# Nanobody replacements against an ABM domain-containing protein

Target, an ABM domain-containing protein: MIYITVKKKLKPGTAEAYLAASQAYTDATRAEPGNLFYEHYRSVDDPDTILTIEAFTDKAAGEAHVNTDHFQNGVDGDAKQYIAERPDIMYIDAADRDGWDKMSEF

Starting nanobody, numbered sequentially: DVQLQASGGGSVQAGGSLRLSCVASQNDVNLNFSGWYRQVPGSQRERVALIYLELTSYAGSVEGRFTISRDNAKNSIYLQMNNLKPEDSAVYYCRAPELGDYWGQGTQVTVSS

Modelled complex:
Amino acid sequence: MIYITVKKKLKPGTAEAYLAASQAYTDATRAEPGNLFYEHYRSVDDPDTILTIEAFTDKAAGEAHVNTDHFQNGVDGDAKQYIAERPDIMYIDAADRDGWDKMSEF
Amino acid sequence: DVQLQASGGGSVQAGGSLRLSCVASQNDVNLNFSGWYRQVPGSQRERVALIYLELTSYAGSVEGRFTISRDNAKNSIYLQMNNLKPEDSAVYYCRAPELGDYWGQGTQVTVSS
């Protein structure tokens, strides 16, 4: 599994506009056969921070994602206008994983 | 002020190899998303190779022959071109689209049969 997380600091008060404008890119990414998930979460402590988590089945699926028209036209599409500074990003090759597990404690 | 400098072009025989380099200035250019394009006179620039973090993509015509790489310590990307064909003859450009549309100066690659 290729796992990517992106921390995006937005222009003040634009989180809902960002999420609305990012929907087309989100839908296109979720339609990729190799996409496991593509999800946005808003920070409780800073409502202008969005965490995006995304996963692809393997490196080939991740490379297919980079080769898509929607990726090459620009990550986030029109929602990029609301980003205030260069996002933080982590890339993890978790070869022994294929998605979420359930916690045994619940 | 961002400058991208492509180098390493030249003339080779078909089946030969070249290695292109692209060096960004010290101006905070993020090369995590970057790539190589080429142009033949009278045609549009075509995408040759992209790198995004540890993910790569290639035009079908160069897949298996060309390899893109990045060295963050040298603020550089590279294109290793093996088994060159006459149809690979073009001016090669590097690009870093983050924070603007940065194009390198082109470097000529000429492959003779």
């Amino acid at each position: 599994m290729i796992y990517i997380t992106v921390k995006k600091k937005l222009k003040p008060g634009t989180a809902e506009a960002y999420l609305a404008a990012s929907q087309a890119y989100t839908d296109a990414t979720r339609a990729e056969p190799g996409n496991l998930f593509y999800e946005h979460y808003r920070s409780v402590d800073d409502p202008d921070t969005i965490l995006t988590i995304e996963a692809f089945t393997d490196k080939a699926a991740g490379e297919a994602h980079v080769n898509t028209d929607h990726f090459q036209n620009g990550v986030d599409g029109d929602a990029k206008q609301y980003i205030a500074e260069r996002p933080d990003i982590m890339y993890i090759d978790a070869a022994d994983r294929d998605g979420w597990d359930k916690m045994s404690e619940f | 002020d961002v400058q991208l400098q492509a180098s390493g072009g030249g003339s080779v025989q078909a089946g030969g190899s070249l290695r292109l380099s692209c060096v960004a200035s010290q101006n905070d250019v993020n090369l995590n998303f970057s790539g190589w394009y080429r142009q033949v006179p009278g045609s549009q620039r075509e995408r040759v190779a992209l790198i995004y973090l540890e993910l790569t993509s290639y035009a079908g015509s160069v897949e298996g022959r060309f390899t893109i790489s990045r060295d963050n310590a040298k603020n550089s990307i590279y294109l290793q071109m093996n088994n060159l064909k006459p149809e690979d003859s073009a001016v090669y450009y590097c690009r870093a689209p983050e924070l603007g549309d940065y194009w390198g100066q082109g470097t000529q690659v000429t492959v003779s049969s």

All structures and binding outcomes here were predicted, not measured.

## Candidate 1: tyrosine 52 to tryptophan, glycine 100 to tyrosine

This pair was expected to enhance affinity and became the running best. In CDR2, Trp52 kept tyrosine's contacts with target Val66 and Phe71 and added Ile4, His65 and Ile89, suggesting that the larger ring better covered this mostly hydrophobic patch. Tyr100, like the glycine, made no steady contact, but its CDR3 neighbours engaged target Glu85 and Arg86, so either replacement could have contributed.

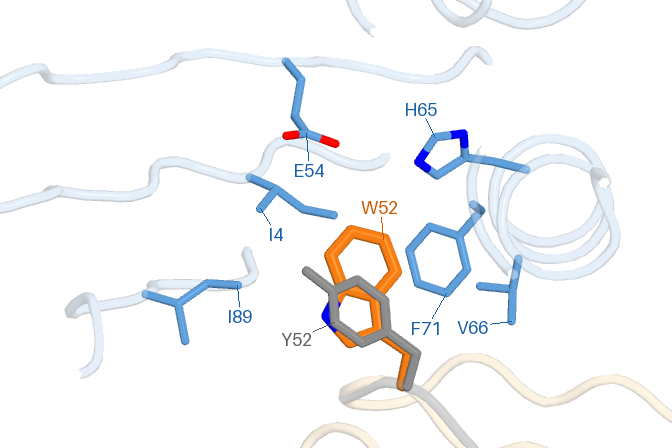
Tyrosine 52 (gray) to tryptophan (orange), with target residues including Ile4, Val66, Phe71 and Ile89 (blue). Throughout, dashed lines are the polar contacts of just the one model drawn; only those that persist from model to model count as bonds in the text.

## Candidate 2: phenylalanine 33 to leucine, serine 57 to alanine

Together these were expected to help, and both were kept. Leu33 in CDR1 still met target Phe71. Ala57 in CDR2 stayed against target Val66 and Asn67 without serine's hydrogen bond to Asn67, which was apparently dispensable.

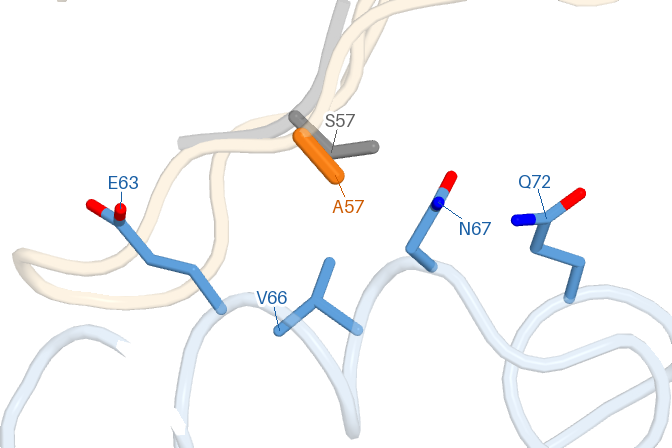
Serine 57 to alanine, beside target Val66 and Asn67.

## Candidate 3: leucine 33 to valine, alanine 57 to isoleucine

A large drop in affinity was expected, so neither stayed. No reliable complex emerged to explain it, though isoleucine may have been too bulky where alanine met target Val66 and Asn67.

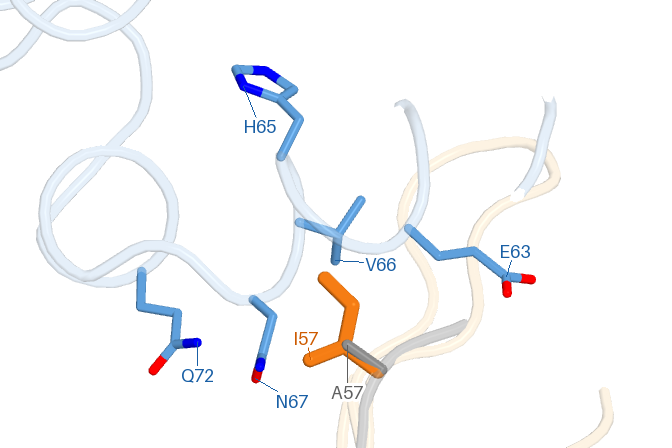
Alanine 57 to isoleucine, overlaid on the earlier pose near target Val66 and Asn67.

## Candidate 4: aspartate 28 to glutamate, glutamate 54 to arginine, leucine 55 to phenylalanine

The trio was expected to hurt and was dropped. Binder positions 28 and 54 kept their respective contacts with target Arg86 and Tyr91, while Phe55 added target Ile2, Ile4 and Lys59 to leucine's partners. That broader contact left the setback unexplained.

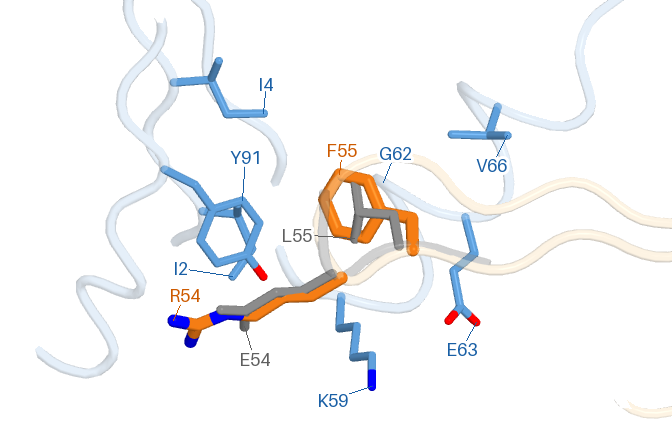
Leucine 55 to phenylalanine and glutamate 54 to arginine, near target Ile2, Val66 and Tyr91.

## Candidate 5: asparagine 30 to serine, leucine 53 to valine

These smaller side chains were expected to enhance affinity and were carried forward. Ser30 still rested on target Arg86, and Val53 on the strand residues Ile89 and Tyr91. The benefit may have arisen in CDR3, where Arg95 gained a salt bridge to target Asp76 and Pro97 met target Val75, although binder Asp101 also approached Asp76, a like charge.

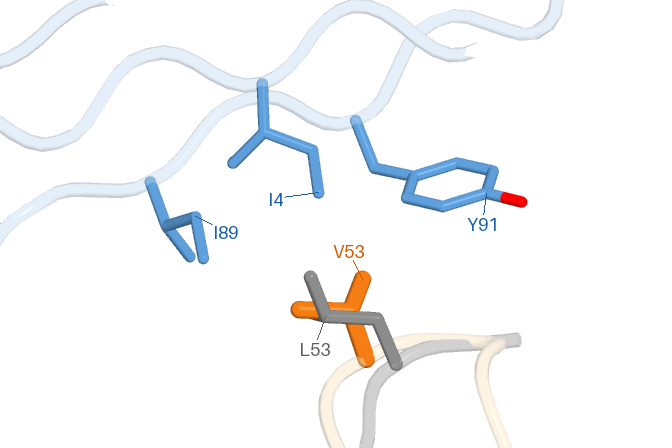
Leucine 53 to valine, with target Ile4, Ile89 and Tyr91.

## Candidate 6: valine 29 to isoleucine, aspartate 101 to threonine

Expected to reduce affinity sharply, this pair was discarded. Binder position 29 only grazed target Arg86 either way. Thr101 removed the like charge near target Asp76 but found no steady partner, and the new contacts of binder Arg95 and Pro97 vanished, possibly outweighing that relief.

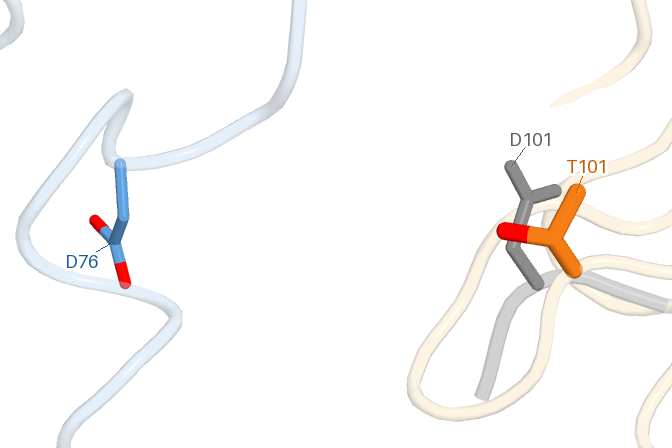
Aspartate 101 to threonine, with target Asp76.

## Candidate 7: valine 29 to isoleucine, proline 97 to isoleucine

Predicted affinity was essentially unchanged, and the running best stood. Ile29 remained peripheral, while Ile97 gave up proline's packing against target Val75 and backbone hydrogen bond to Lys80. Perhaps in compensation, binder Glu98 bonded to target Lys80 and Arg86, and binder Leu99 reached target Ile83.

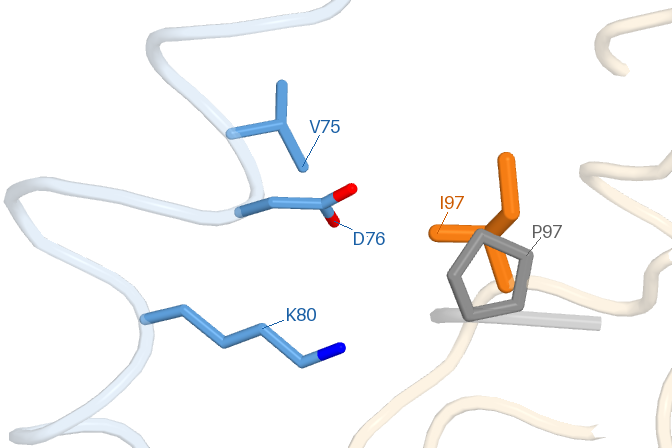
Proline 97 to isoleucine, with target Val75, Asp76 and Lys80.

## Candidate 8: proline 97 to isoleucine, glutamate 98 to aspartate

This combination was expected to help and was adopted. Ile97 again lost proline's contacts. Where Glu98 had only brushed the target, Asp98 made a backbone hydrogen bond to its Lys80 and a salt bridge to its Arg86. Comparison with candidate 7 suggested that the shorter acid fitted better, though position 29 also differed.

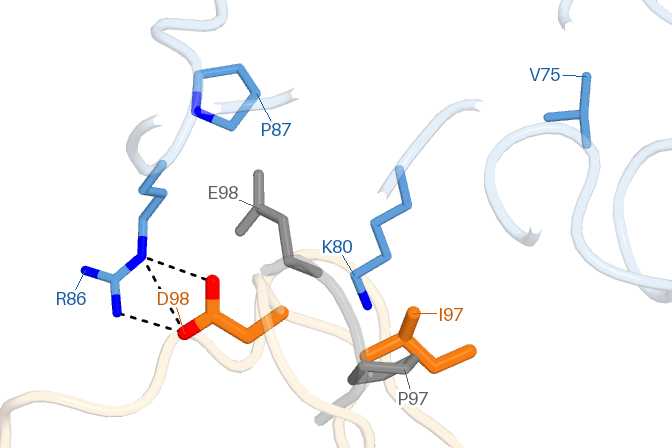
Glutamate 98 to aspartate and proline 97 to isoleucine, near target Val75, Lys80 and Arg86.

## Candidate 9: valine 29 to isoleucine, threonine 56 to lysine

Little change in affinity was expected, and neither was kept. Ile29 again added no contact. Lys56 lost threonine's side-chain hydrogen bond to target Glu63 but retained the backbone one, which may have mattered more.

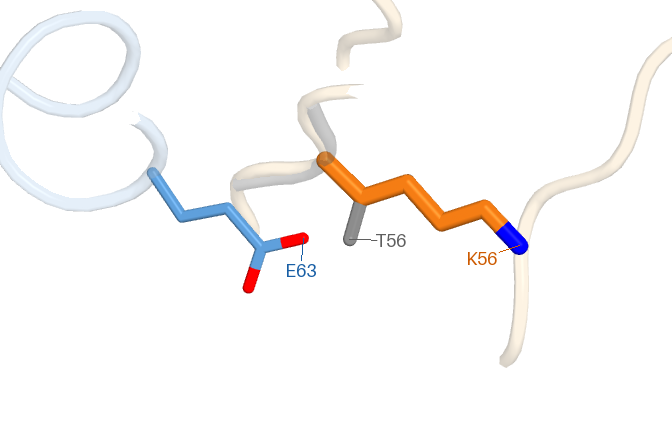
Threonine 56 to lysine, beside target Glu63.

## Candidate 10: leucine 50 to tyrosine, valine 53 to glycine

These CDR2 replacements were expected to hurt badly and were dropped. The nanobody could not be placed reliably. Tyrosine might have crowded target Val66, where leucine had rested, while glycine removed the side chain that had covered target Ile89 and Tyr91.

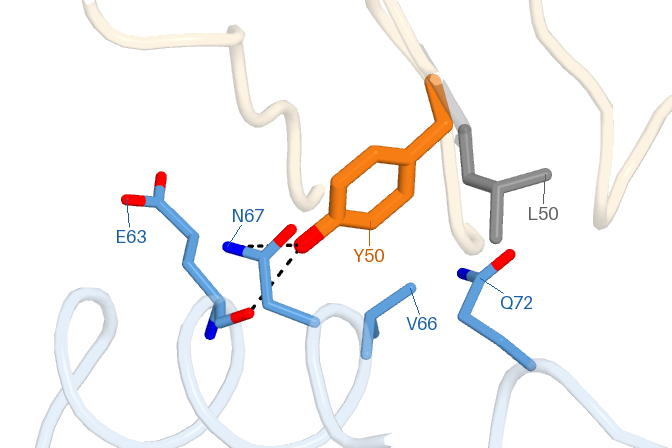
Leucine 50 to tyrosine, with target Val66, Asn67 and Gln72.

## Candidate 11: asparagine 32 to threonine, threonine 56 to lysine, aspartate 101 to threonine

Enhanced affinity was expected, and all three entered the running best. Thr32 lost a faint contact with target Ile89, and Lys56 kept only the backbone bond to target Glu63. Thr101 hydrogen-bonded to target Asp76 and Lys80, whereas aspartate had merely skimmed Lys80. A hydroxyl can donate to an acid and accept from an amine, but these bonds were absent in candidate 6, so they probably depended on the surrounding sequence.

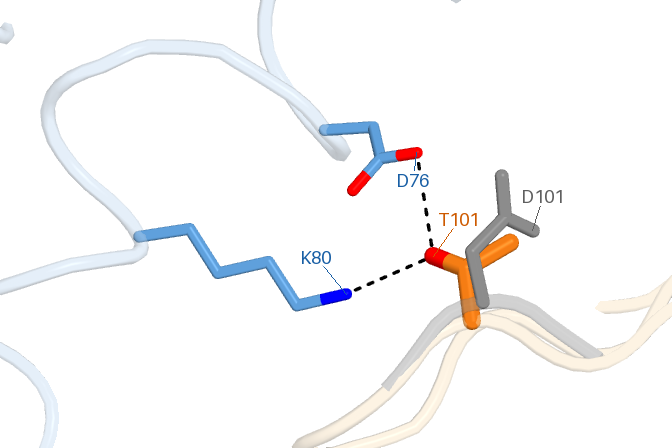
Aspartate 101 to threonine, with target Asp76 and Lys80.

## Candidate 12: leucine 50 to glutamate, tyrosine 58 to serine

The pair was expected to reduce affinity and was set aside. Leu50 had nestled against target Val66 and Phe71, which Glu50 hardly touched, plausibly because a charge suited them poorly. Binder Arg95 also lost its salt bridge, while position 58 stayed marginal beside target Asn67.

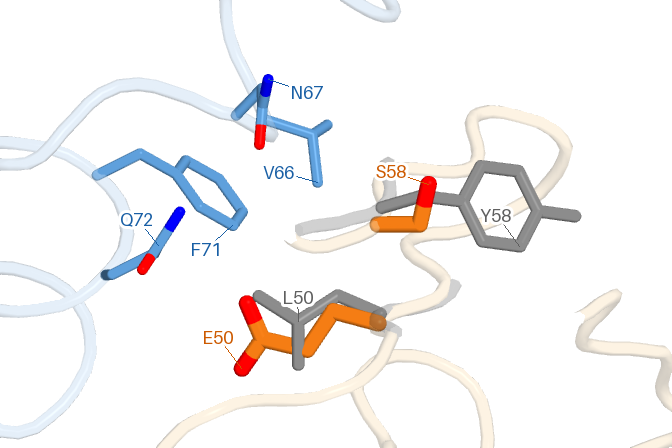
Leucine 50 to glutamate and tyrosine 58 to serine, near target Val66, Asn67 and Phe71.

## Candidate 13: tyrosine 100 to aspartate, threonine 101 to serine

These were expected to leave affinity about level and were not retained. Binder position 100 only grazed target Lys80 either way. Ser101 lacked threonine's hydrogen bonds, and binder Leu99 traded target Ala84 for Arg86. The contacts did not show why losing those bonds cost so little.

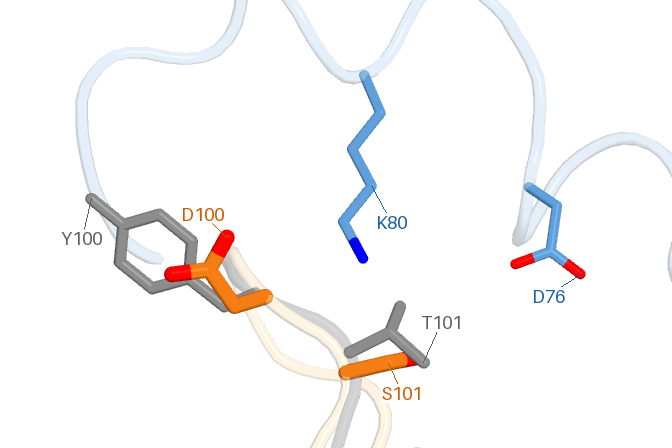
Threonine 101 to serine and tyrosine 100 to aspartate, with target Asp76 and Lys80.

## Candidate 14: lysine 56 to proline, threonine 101 to serine

This pairing was expected to hurt, so the running best held. Proline, which has no backbone NH, touched target Glu63 without the hydrogen bond, and binder Arg47, Leu50 and Leu55 each lost contact with part of that helix. Ser101 also disengaged, but its earlier tolerance made proline the likelier cause.

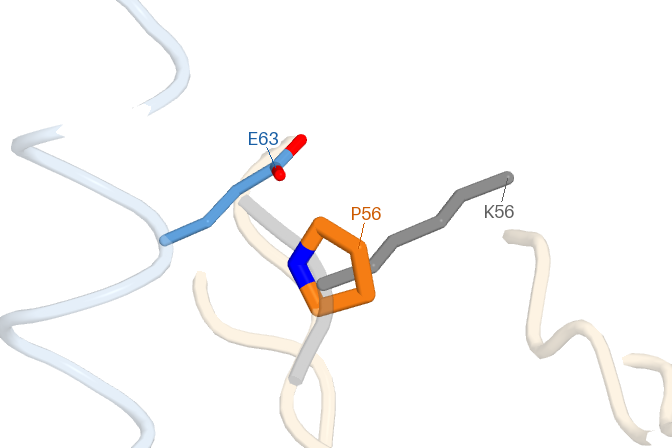
Lysine 56 to proline, beside target Glu63.

## Candidate 15: leucine 33 to methionine, glutamate 54 to threonine, threonine 101 to tyrosine

Affinity was expected to fall steeply, and none was kept. Met33 preserved contact with target Phe71 and Val75, and Thr54 swapped packing for a hydrogen bond to target Tyr91. Tyr101 lost threonine's bonds, while binder Arg47 and Leu50 let go of target Asn67 and Val66, so the damage may have been spread out.

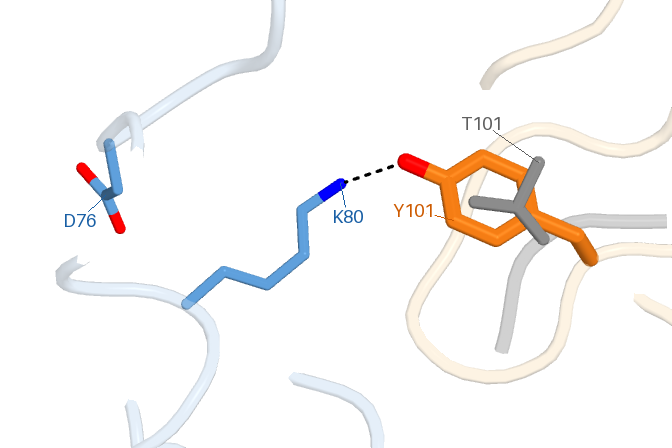
Threonine 101 to tyrosine, with target Asp76 and Lys80.

## Candidate 16: aspartate 28 to methionine, threonine 101 to isoleucine

The two were expected to reduce affinity and were discarded. Met28 lost aspartate's salt bridge and backbone bond to target Arg86. Ile101 leaned on target Asp76 but had no hydroxyl to bond with. Nonpolar side chains seemed poor partners for these charges.

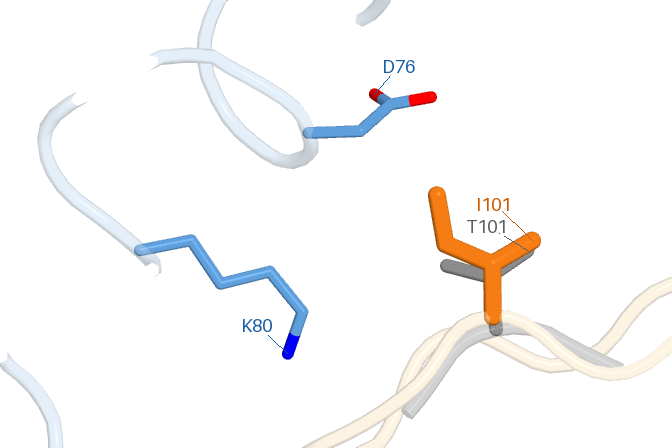
Threonine 101 to isoleucine, near target Asp76 and Lys80.

## Candidate 17: lysine 56 to asparagine, leucine 99 to arginine

Expected to hurt, this pair went no further. Asn56 preserved the backbone bond to target Glu63. Leu99 had lain along target Ile83, Ala84 and Glu85, whereas arginine bonded to the Ala84 backbone and packed only against Glu85. Reduced packing, plus binder Thr101's lost bond to target Asp76, may have been responsible.

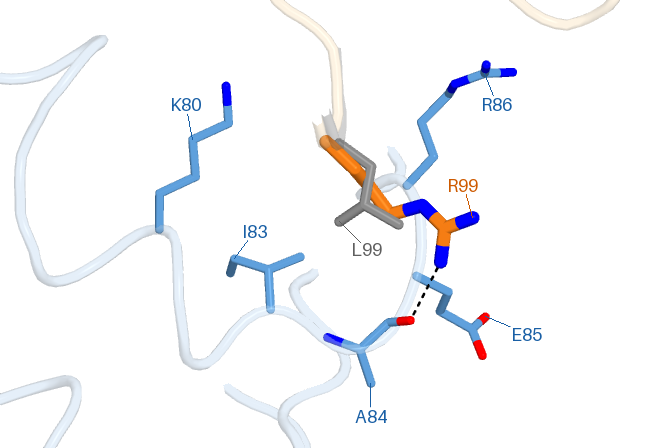
Leucine 99 to arginine, along target Ile83, Ala84 and Glu85.

## Candidate 18: aspartate 28 to glycine, arginine 95 to valine, aspartate 98 to asparagine

These were expected to reduce affinity greatly and were rejected. Val95 lost the salt bridge to target Asp76, while Gly28 and Asn98 kept hydrogen bonds but lost their bridges to target Arg86. Charge pairing appeared important, though no single bridge was isolated and other contacts also slipped.

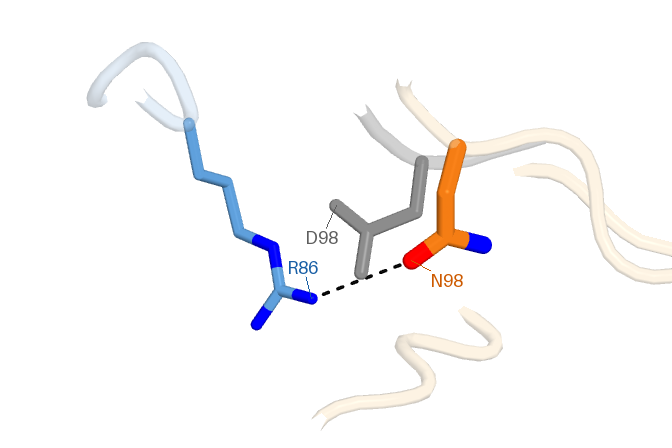
Aspartate 98 to asparagine, beside target Arg86.

## Candidate 19: leucine 50 to alanine, leucine 55 to valine, threonine 101 to alanine

This trimming was expected to hurt severely and was dropped. No dependable pose was found. Plausibly, shortening both leucines weakened packing around target Val66 while alanine removed the bonds to target Asp76 and Lys80.

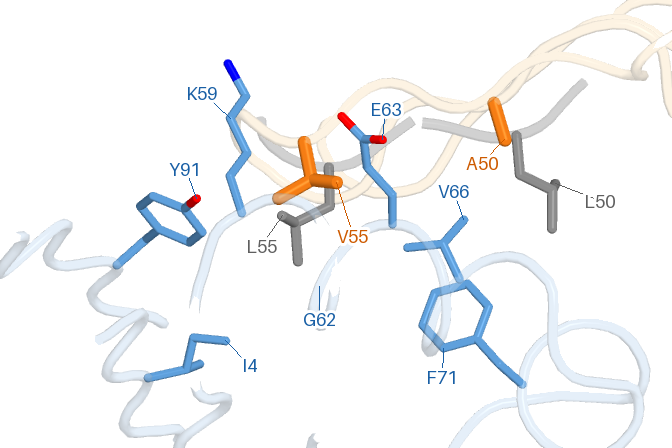
Leucine 55 to valine and leucine 50 to alanine, near target Val66, Phe71 and Tyr91.

## The final design and what this target wanted

Candidate 11 was best overall, with a confidently modelled interface and far better expected affinity than the start: DVQLQASGGGSVQAGGSLRLSCVASQNDVSLTLSGWYRQVPGSQRERVALIWVELKAYAGSVEGRFTISRDNAKNSIYLQMNNLKPEDSAVYYCRAIDLYTYWGQGTQVTVSS

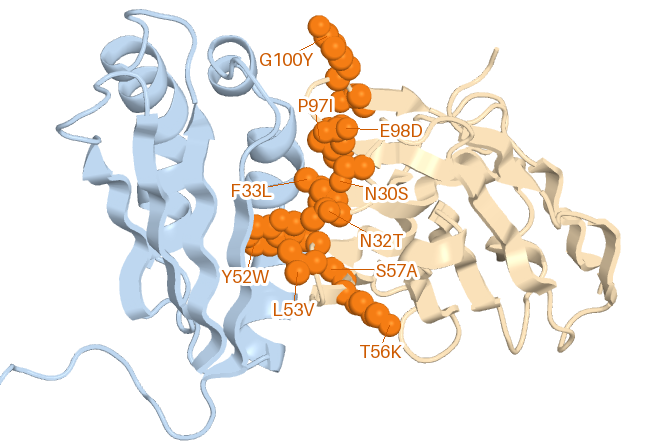
The final complex, with the target pale blue, the binder pale orange and side chains changed from the start as orange spheres.

The predictions favored a hydrophobic core of binder Leu33, Leu50, Trp52, Val53, Leu55 and a small Ala57 over target Val66, Phe71, Ile89 and Tyr91, with binder Leu99 along the target's Ile83 to Glu85 loop.

Around it they favored matched polar partners: binder Asp28 and Asp98 for target Arg86, binder Arg95 for target Asp76, and framework Arg47 for target Asn67 and Gln72. A small hydroxyl side chain suited position 101 in the final CDR3, and position 56 tolerated threonine or lysine with its backbone bond intact.

They disfavored combinations that removed the salt bridges, put proline at 56 or bulk at 101, or replaced the leucines at 50, 55 or 99. Because every candidate combined replacements, each single-position preference remained an inference.